# Shaping a nanobody interface against a TfuA-like protein

The target was a TfuA-like core domain-containing protein from Actinomycetes, possibly a single domain of it: MSAVVYLGPSLPRAAAVEELDAEYLPPIARGDLAELLRRPVLPKAVGIVDGKFLSTLCVSPKEVLELVDRGVKVFGSSSMGALRAAECHHWGMVGIGKIFEAYRTGEVDADDEVAIAFDEETGVPVSEPMVNLRFAVKAAQESGVVQPATAEAFLRAAKSIYFPQRTARAALLALRGAVPDAEHAALSHYFATAAPDTKADDARLLLRAVREYLAGNQDRKIERALGVHRGGVALPA

The starting binder was a nanobody (VHH) of 115 residues: QLQLVESGGGLVQAGGSMRLSCAASRNIDDYFVGWHRQAPGKQRELVAKIFDKHTYYADSVKGRFTISRDNTKNTVYLQMNSLKVEDTAVYYCAAPGNDTLKPYWGQGTQVTVSS

Backbone model:
């Protein structure tokens, strides 16, 4: 395979294969990239979307940079990939999407922002990442669904919930009585019908960027048009 | 918990040199360590960053500043040469954590470059 993608709950596998024909592996863990380096043939591209977050289980930035130094194009989005790209983009890792940009600029600086709980047998999320709730309520506010005060109250309620139990539903329940009933109802409807899934959206953008790279598109302008932030290394001829 | 302490700041004439130190409370081999600066009225900006063999420099300091580390002392250095008045700022050392990703920041050290 020309590409390997580490993917879990950010985007369903069926949706991912529609965007890119790649080798899809479970959420990345410490040592997984060292295992890739032991292959007789390295992939041309590696996409990192989901990964393990515990310190003893999380993929090392050292493993990422070793792949980059070996000439593999490494992309990151959505979850662990966004965090590693925020750290490594200066040296050639390619960060993709809104979550990467938020970590790169410091708008978001805690790893529990991307953390979720999910059913390991089915892969189905049972919680929602804080970062998705932030982008969804920002969009709701910008479209006039709620006033800024209600958006802020929602985010405070969501952040107070321990991440494995965090959902839009739980945050809305906690918000009841703290904001106008009309805005509470409007926000509840918004999350049921129209809220974006930013982790999934960023994962799709990563898969498209990998597809374009494999098609021989190494032009930074194409990557810039897709919202890709390239590391500052000179591209080989 | 990682603690970072900056030192070495002070007053220097334009064209001069100064070396800043960032002492860490434990081993920093597996940490990205960066120097940031904040001039009066401006946003904090990344100046230089080091991880393992990799170094990064902002364009405004490239060729004038050198980041390095001494792992036996758990210390990262910023050698600043050919200093300009525009380099006047509070300089901060920062290291993001591997598993928390929340940055550890030092208290800062003032660098003042006089004309």
């Amino acid at each position: 395979m020309s590409a390997v993608v580490y993917l879990g709950p950010s985007l369903p596998r069926a949706a991912a294969v529609e965007e890119l024909d790649a080798e899809y592996l479970p959420p990345i863990a410490r040592g997984d990239l060292a295992e890739l380096l032991r292959r007789p043939v390295l992939p041309k591209a590696v996409g990192i979307v989901d990964g393990k977050f515990l310190s003893t289980l999380c993929v090392s930035p050292k493993e990422v940079l070793e792949l980059v130094d070996r000439g593999v194009k490494v992309f990151g989005s959505s979850s662990m990939g966004a965090l590693r790209a925020a750290e490594c983009h200066h040296w050639g890792m390619v960060g993709i999407g809104k979550i990467f940009e938020a970590y790169r600029t410091g708008e978001v600086d805690a790893d529990d922002e991307v953390a979720i709980a999910f059913d390991e047998e089915t892969g189905v999320p049972v919680s929602e990442p804080m970062v998705n709730l932030r982008f969804a309520v920002k969009a709701a506010q910008e479209s006039g669904v709620v006033q800024p005060a209600t958006a802020e109250a929602f985010l405070r309620a969501a952040k107070s919930i321990y991440f494995p139990q965090r959902t839009a539903r739980a945050a809305l329940l906690a918000l009841r009585g703290a904001v106008p009933d009309a805005e509470h109802a409007a926000l509840s409807h918004y999350f049921a019908t129209a809220a974006p899934d930013t982790k999934a959206d960023d994962a799709r953008l990563l898969l498209r960027a990998v597809r374009e790279y494999l098609a021989g598109n190494q032009d930074r302008k194409i990557e810039r048009a897709l919202g890709v932030h390239r590391g500052g290394v000179a591209l080989p001829a | 918990q990682l603690q970072l302490v900056e030192s070495g700041g002070g007053l220097v004439q334009a064209g001069g040199s100064m070396r800043l130190s960032c002492a860490a409370s434990r081993n920093i081999d597996d940490y990205f360590v960066g120097w940031h600066r904040q001039a009066p009225g401006k946003q904090r900006e990344l100046v230089a960053k080091i991880f393992d063999k990799h170094t990064y420099y902002a364009d405004s300091v490239k060729g004038r500043f050198t980041i390095s580390r001494d792992n036996t002392k758990n210390t990262v250095y910023l050698q600043m040469n050919s200093l300009k008045v525009e380099d006047t700022a509070v300089y901060y050392c920062a290291a993001p954590g591997n598993d928390t990703l929340k940055p550890y920041w030092g208290q800062g050290t003032q660098v003042t470059v006089s004309s």

Residues are numbered sequentially along each chain, without an antibody numbering scheme. The site was largely helical. On the target, Pro61, Leu65 and Leu83 offered nonpolar surface among the charged Lys62, Asp69 and Glu87, while a loop presented the rings of His90 and Trp91. The nanobody met this surface mainly with CDR2, joined by Phe32 of CDR1 and part of CDR3.

Every structure here was computed, and every outcome was judged from those models rather than measured. Each trial made one or more swaps in the incumbent, the best design so far, and was compared with it.

## Trial 1: F51Q

Phe51 in the binder's CDR2 lay against target Pro61, Lys62 and Leu65. Swapping it for glutamine was predicted to impair binding severely, and the starting design remained the incumbent. The variant could not be placed reliably on the target. A flexible polar amide was probably a poor substitute for a ring covering proline, leucine and the hydrocarbon stem of lysine.

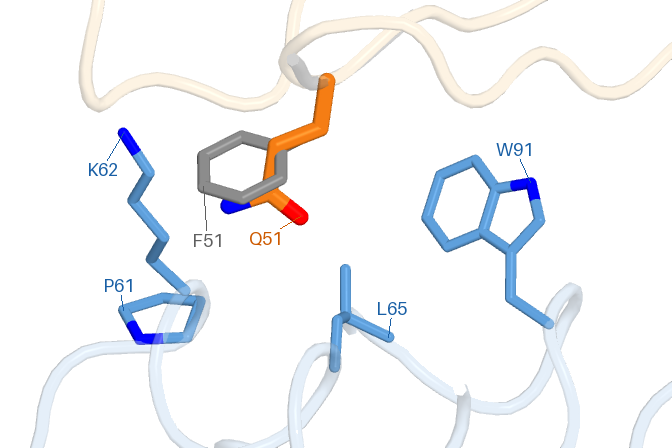
F51Q is shown near target Pro61, Lys62, Leu65 and Trp91, with the variant laid onto the earlier pose, the old side chain gray, the new one orange and the target residues blue. Here and below, any dashes link polar atoms that lie close in one sampled model; the description keeps to bonds found in a majority of the models.

## Trial 2: F51W/L101F

Binder Phe51, which covered target Pro61, Lys62 and Leu65, became tryptophan, while Leu101 in CDR3, which rested on target Leu83 and Glu87, became phenylalanine. The modelled interaction got weaker, and neither swap was kept. No dependable pose emerged. Both swaps added bulk, so crowding was plausible, but it could not be assigned to either position.

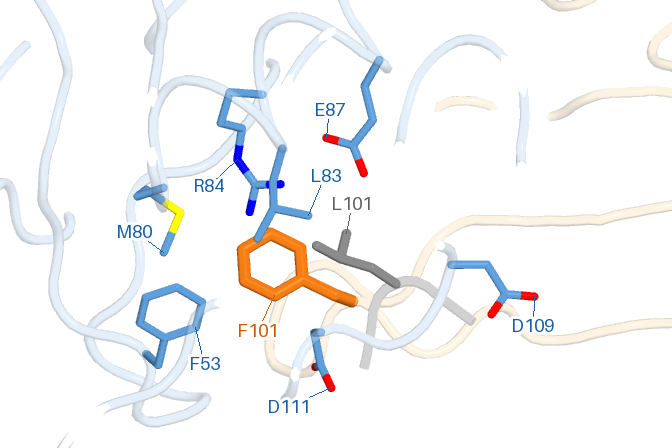
L101F is shown with nearby target residues, including Leu83, Arg84 and Glu87.

## Trial 3: D99G/L101Y

In CDR3, glycine replaced Asp99, which touched target Ser55, and tyrosine replaced Leu101, which touched target Leu83 and Glu87. The pair was predicted to improve binding, and this variant became the incumbent.

Gly99 only grazed target Phe53 and Asp111, and Tyr101 just reached Asp111, so the contacts did not explain the gain. Removing a negative charge near an acidic surface may have helped, but neither swap was tested alone.

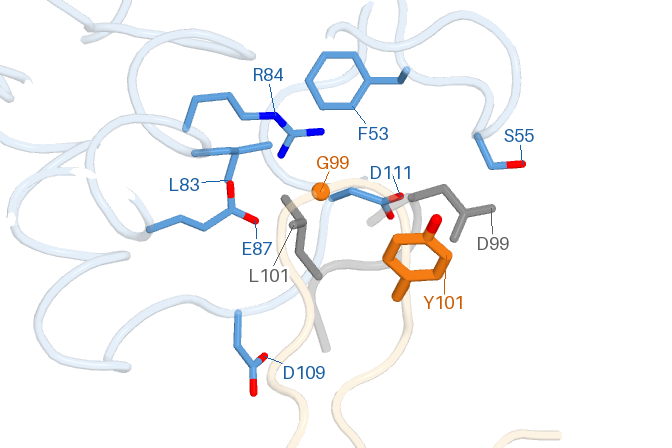
D99G/L101Y is shown among target residues including Phe53, Ser55, Leu83, Glu87 and Asp111.

## Trial 4: K49N/T55V

Lys49 in CDR2 lay against target His90 and Trp91 and hydrogen-bonded to the backbone of target Glu87. Binder Thr55 used its own backbone to bond to Trp91. With asparagine and valine in their respective places, the modelled interface deteriorated, and the incumbent stood.

Val55 preserved the backbone bond, and binder Phe32 gained contact with target Leu65, but Asn49 retained only Trp91. The shorter side chain may have covered the target loop less well, though valine could also have contributed.

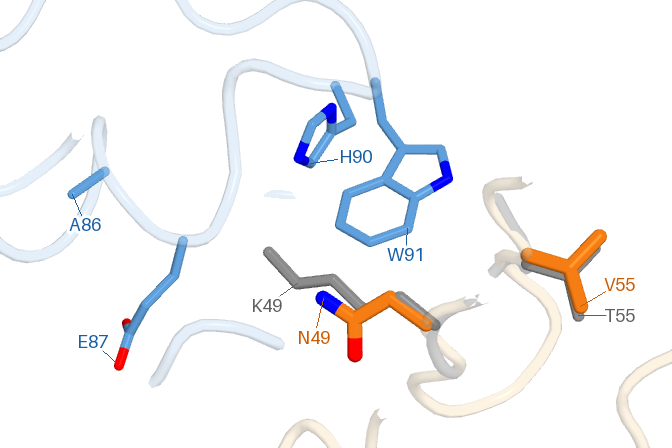
K49N/T55V is shown beside target Ala86, Glu87, His90 and Trp91.

## Trial 5: Y56N/N98S

Tyr56 in CDR2, which leaned on target His90 and Trp91, became asparagine. Asn98 in CDR3, which skimmed target Leu83, Arg84 and Glu87, became serine. Together the swaps were expected to hurt badly and were dropped.

Asn56 still reached both target rings, and Ser98 brushed target Ser55. A small amide offers less surface than tyrosine even when it has the same neighbours, which might explain the loss, although this trial did not separate the swaps.

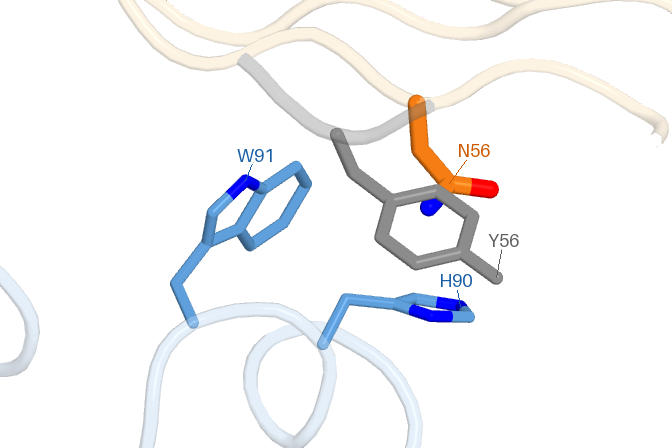
Y56N is shown beside target His90 and Trp91.

## Trial 6: F32R

Arginine replaced Phe32 of CDR1, which sat among target Pro61, Glu87 and Trp91. The modelled interaction became far weaker, leaving the incumbent in place. The model gave no trustworthy arrangement of the complex. Although arginine can pair with glutamate, burying its charge beside proline and tryptophan probably cost more than such a pairing could repay.

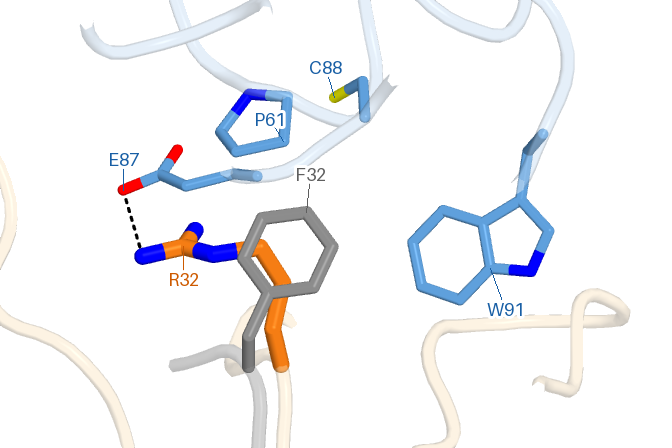
F32R is shown with target Pro61, Glu87, Cys88 and Trp91.

## Trial 7: Y56D

Binder Tyr56, against target His90 and Trp91, was changed to aspartate. This swap was predicted to impair binding greatly and was discarded. The pose was too uncertain for contacts to be read. Aspartate likely removed useful ring contact while placing a strongly hydrated charge against the target's tryptophan.

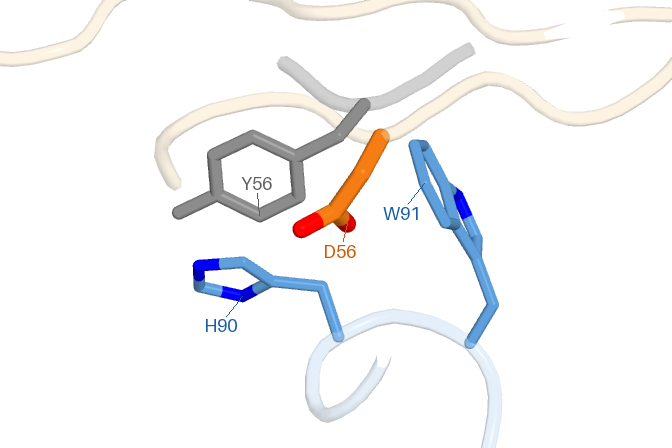
Y56D is shown next to target His90 and Trp91.

## Trial 8: Y56S

Serine took the place of binder Tyr56 beside target His90 and Trp91. The modelled interface deteriorated sharply, so tyrosine stayed. Again the binder had no reliable placement. Because serine is neutral and has a hydroxyl of its own, the result suggested that the large ring was what mattered.

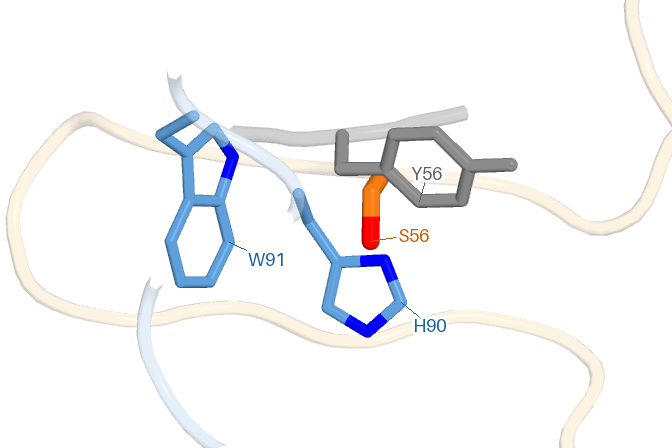
Y56S is shown with the target's His90 and Trp91.

## Trial 9: K49W

Binder Lys49, which contacted target His90 and Trp91 and bonded to the Glu87 backbone, became tryptophan. The swap was expected to hurt a great deal and was not carried forward. No credible pose was available to inspect. A rigid double ring may have been too large for a space that had held a slender, flexible chain.

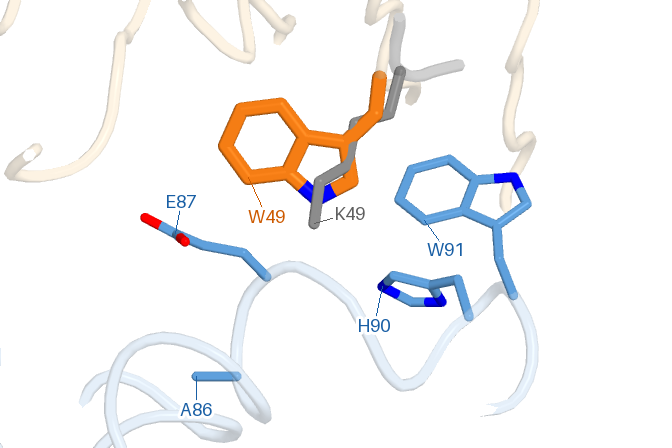
K49W is shown near target Ala86, Glu87, His90 and Trp91.

## Trial 10: H54W

His54 in CDR2 touched target Leu65 and Trp91 and hydrogen-bonded to target Asp69. With tryptophan there, the modelled interaction got stronger, and the variant became the incumbent.

Trp54 kept those interactions and also spread across target Lys62, Glu66 and Asp69. Its indole probably suited this helix because it offered a broader face while retaining a ring NH to donate to the aspartate.

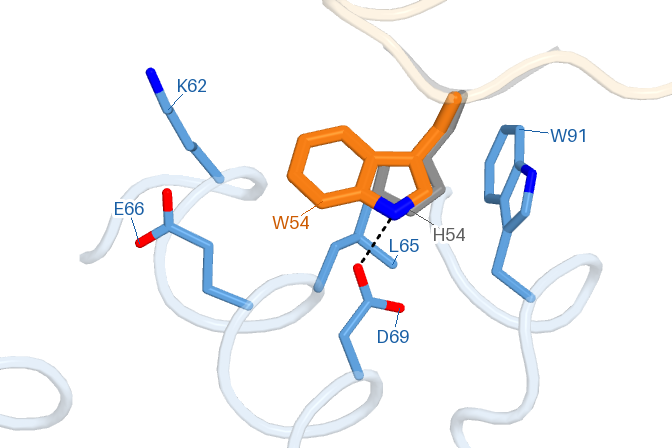
H54W is shown with target Lys62, Leu65, Glu66, Asp69 and Trp91.

## Trial 11: Y101E

In the model of this incumbent, binder Tyr101 nestled against target Leu83, Ala86, Glu87 and Tyr103 and hydrogen-bonded to the Tyr103 backbone. Swapping it for glutamate left predicted binding about the same, and the incumbent was retained.

Glu101 made only glancing contact with target Asp111. The contacts did not explain why so much could be lost at so little cost. Tyr101 had also sat differently in an earlier model, so it may never have been a firm anchor.

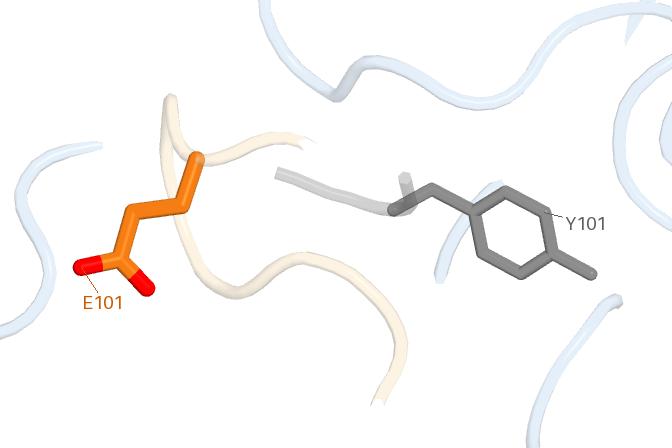
Y101E is shown with the old binder laid onto the new pose and no target residue close enough to draw.

## Trial 12: Y56R

Binder Tyr56, still resting on target His90 and Trp91, became arginine. This was predicted to impair binding, and the swap was set aside.

Arg56 touched both rings and hydrogen-bonded to His90, but the pose shifted and binder Lys49 lost its bond to the target's Glu87 backbone. Arginine's long chain and flat end may have partly imitated tyrosine, which would fit a milder loss than those seen with aspartate or serine.

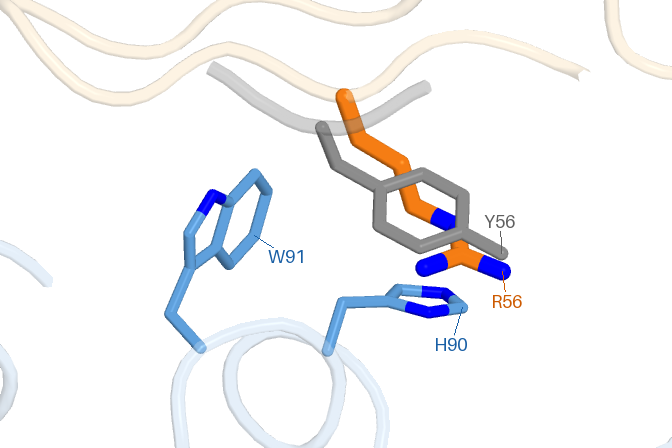
Y56R is shown alongside target His90 and Trp91.

## Trial 13: F51K/T55I

Lysine replaced binder Phe51, over target Pro61, Lys62 and Leu65, and isoleucine replaced binder Thr55, whose backbone bonded to target Trp91. The modelled interface deteriorated severely, and both swaps were dropped.

Lys51 touched only target Lys62, a like charge, and Ile55 lost the backbone bond, scarcely reaching Trp91. Elsewhere, binder Phe32 lost target Glu87, while binder Tyr101 gained target Ala115. Losing the Phe51 ring was a likely cause given trial 1, but a cost from isoleucine could not be excluded.

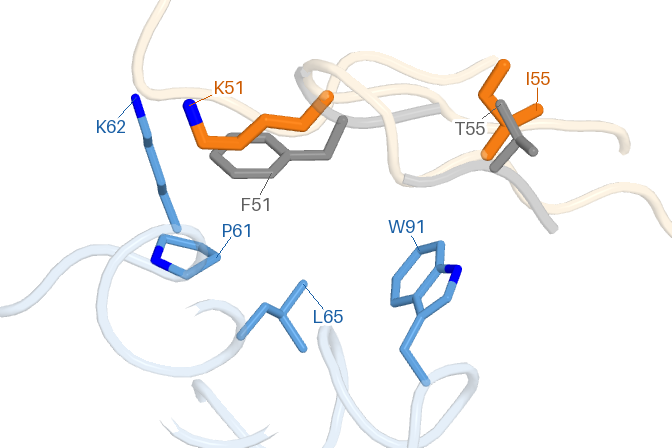
F51K/T55I is shown with target Pro61, Lys62, Leu65 and Trp91.

## Trial 14: K49I

Binder Lys49, lying along target His90 and Trp91 and bonded to the Glu87 backbone, became isoleucine. The swap was expected to help, and it was carried into the new incumbent.

Ile49 gave up the hydrogen bond but kept contact with both rings. A medium-sized nonpolar side chain probably covered them without the cost of stripping water from a charge. That reading also fitted the earlier variants, since asparagine was polar and tryptophan much bulkier.

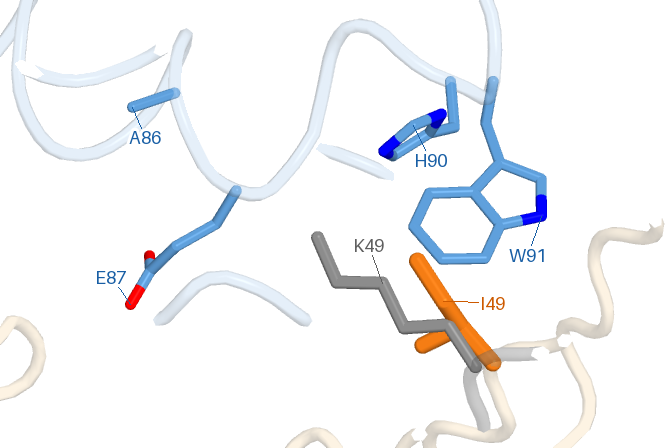
K49I is shown beside target Ala86, Glu87, His90 and Trp91.

## Trial 15: W54Y

Binder Trp54 spanned target Lys62, Leu65, Glu66, Asp69 and Trp91, with a hydrogen bond to Asp69. When tyrosine replaced it, the modelled interaction got weaker, so tryptophan stayed.

Tyr54 kept the hydrogen bond but no longer reached Lys62 or Glu66. Binder Asp52 gained contact with target Lys62, and binder Lys53 formed a salt bridge with target Asp69, without making up the difference. The breadth of the indole seemed to be its advantage over both histidine and tyrosine.

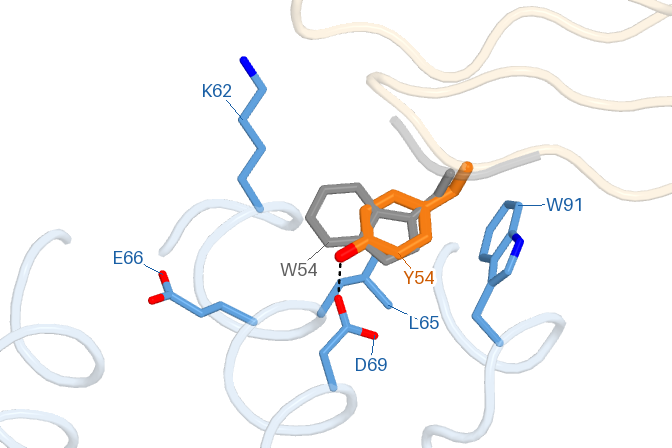
W54Y is shown among target Lys62, Leu65, Glu66, Asp69 and Trp91.

## Trial 16: G97P

Gly97 in CDR3, which had no consistent contact with the target, became proline. The modelled interaction was essentially unchanged in strength, and glycine was retained. Pro97 likewise found no lasting partner, although binder Asn98 gained a hydrogen bond to the backbone of target Ala86. Proline may have adjusted the loop without net benefit.

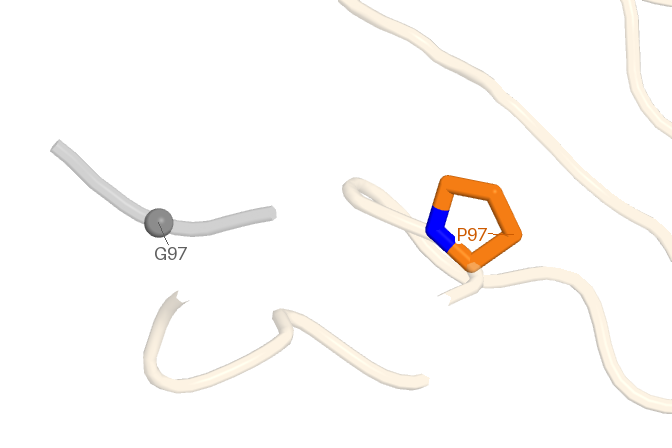
G97P is shown with the old binder laid onto the new pose and no target residue near enough to appear.

## The resulting design

The best design carried K49I/H54W/D99G/L101Y. It was predicted to bind far better than the start, and its interface was modelled with confidence.

Its sequence was: QLQLVESGGGLVQAGGSMRLSCAASRNIDDYFVGWHRQAPGKQRELVAIIFDKWTYYADSVKGRFTISRDNTKNTVYLQMNSLKVEDTAVYYCAAPGNGTYKPYWGQGTQVTVSS

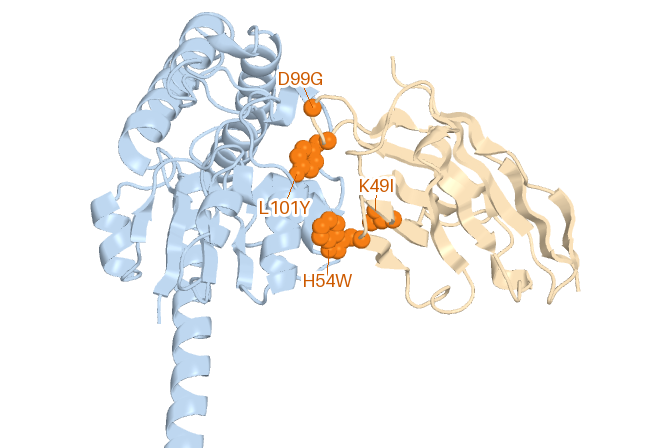
The whole final complex is shown with the target pale blue, the binder pale orange and the side chains that differ from the start as orange spheres.

## What this target wants from a binder

The predictions favored an aromatic core drawn from CDR1 and CDR2. Binder Phe32 and Phe51 covered the patch around target Pro61, and binder Tyr56 lay against target His90 and Trp91. Binder position 54 did best with tryptophan, which combined broad helix coverage with a hydrogen bond to target Asp69. Position 49 did best with the moderate, nonpolar bulk of isoleucine.

Around that core, the final model held a backbone hydrogen bond from binder Thr55 to target Trp91 and a salt bridge from binder Lys53 to target Glu66, though neither was tested alone. CDR3 appeared more tolerant: Gly99 and Tyr101 were favored as a pair, yet glutamate at 101 or proline at 97 changed little.

The predictions argued against trading the rings at binder positions 32, 51 and 56 for polar or charged side chains, putting tryptophan at 49, or using a smaller ring at 54. Overall, they favored well-fitted nonpolar coverage over additional hydrogen bonds.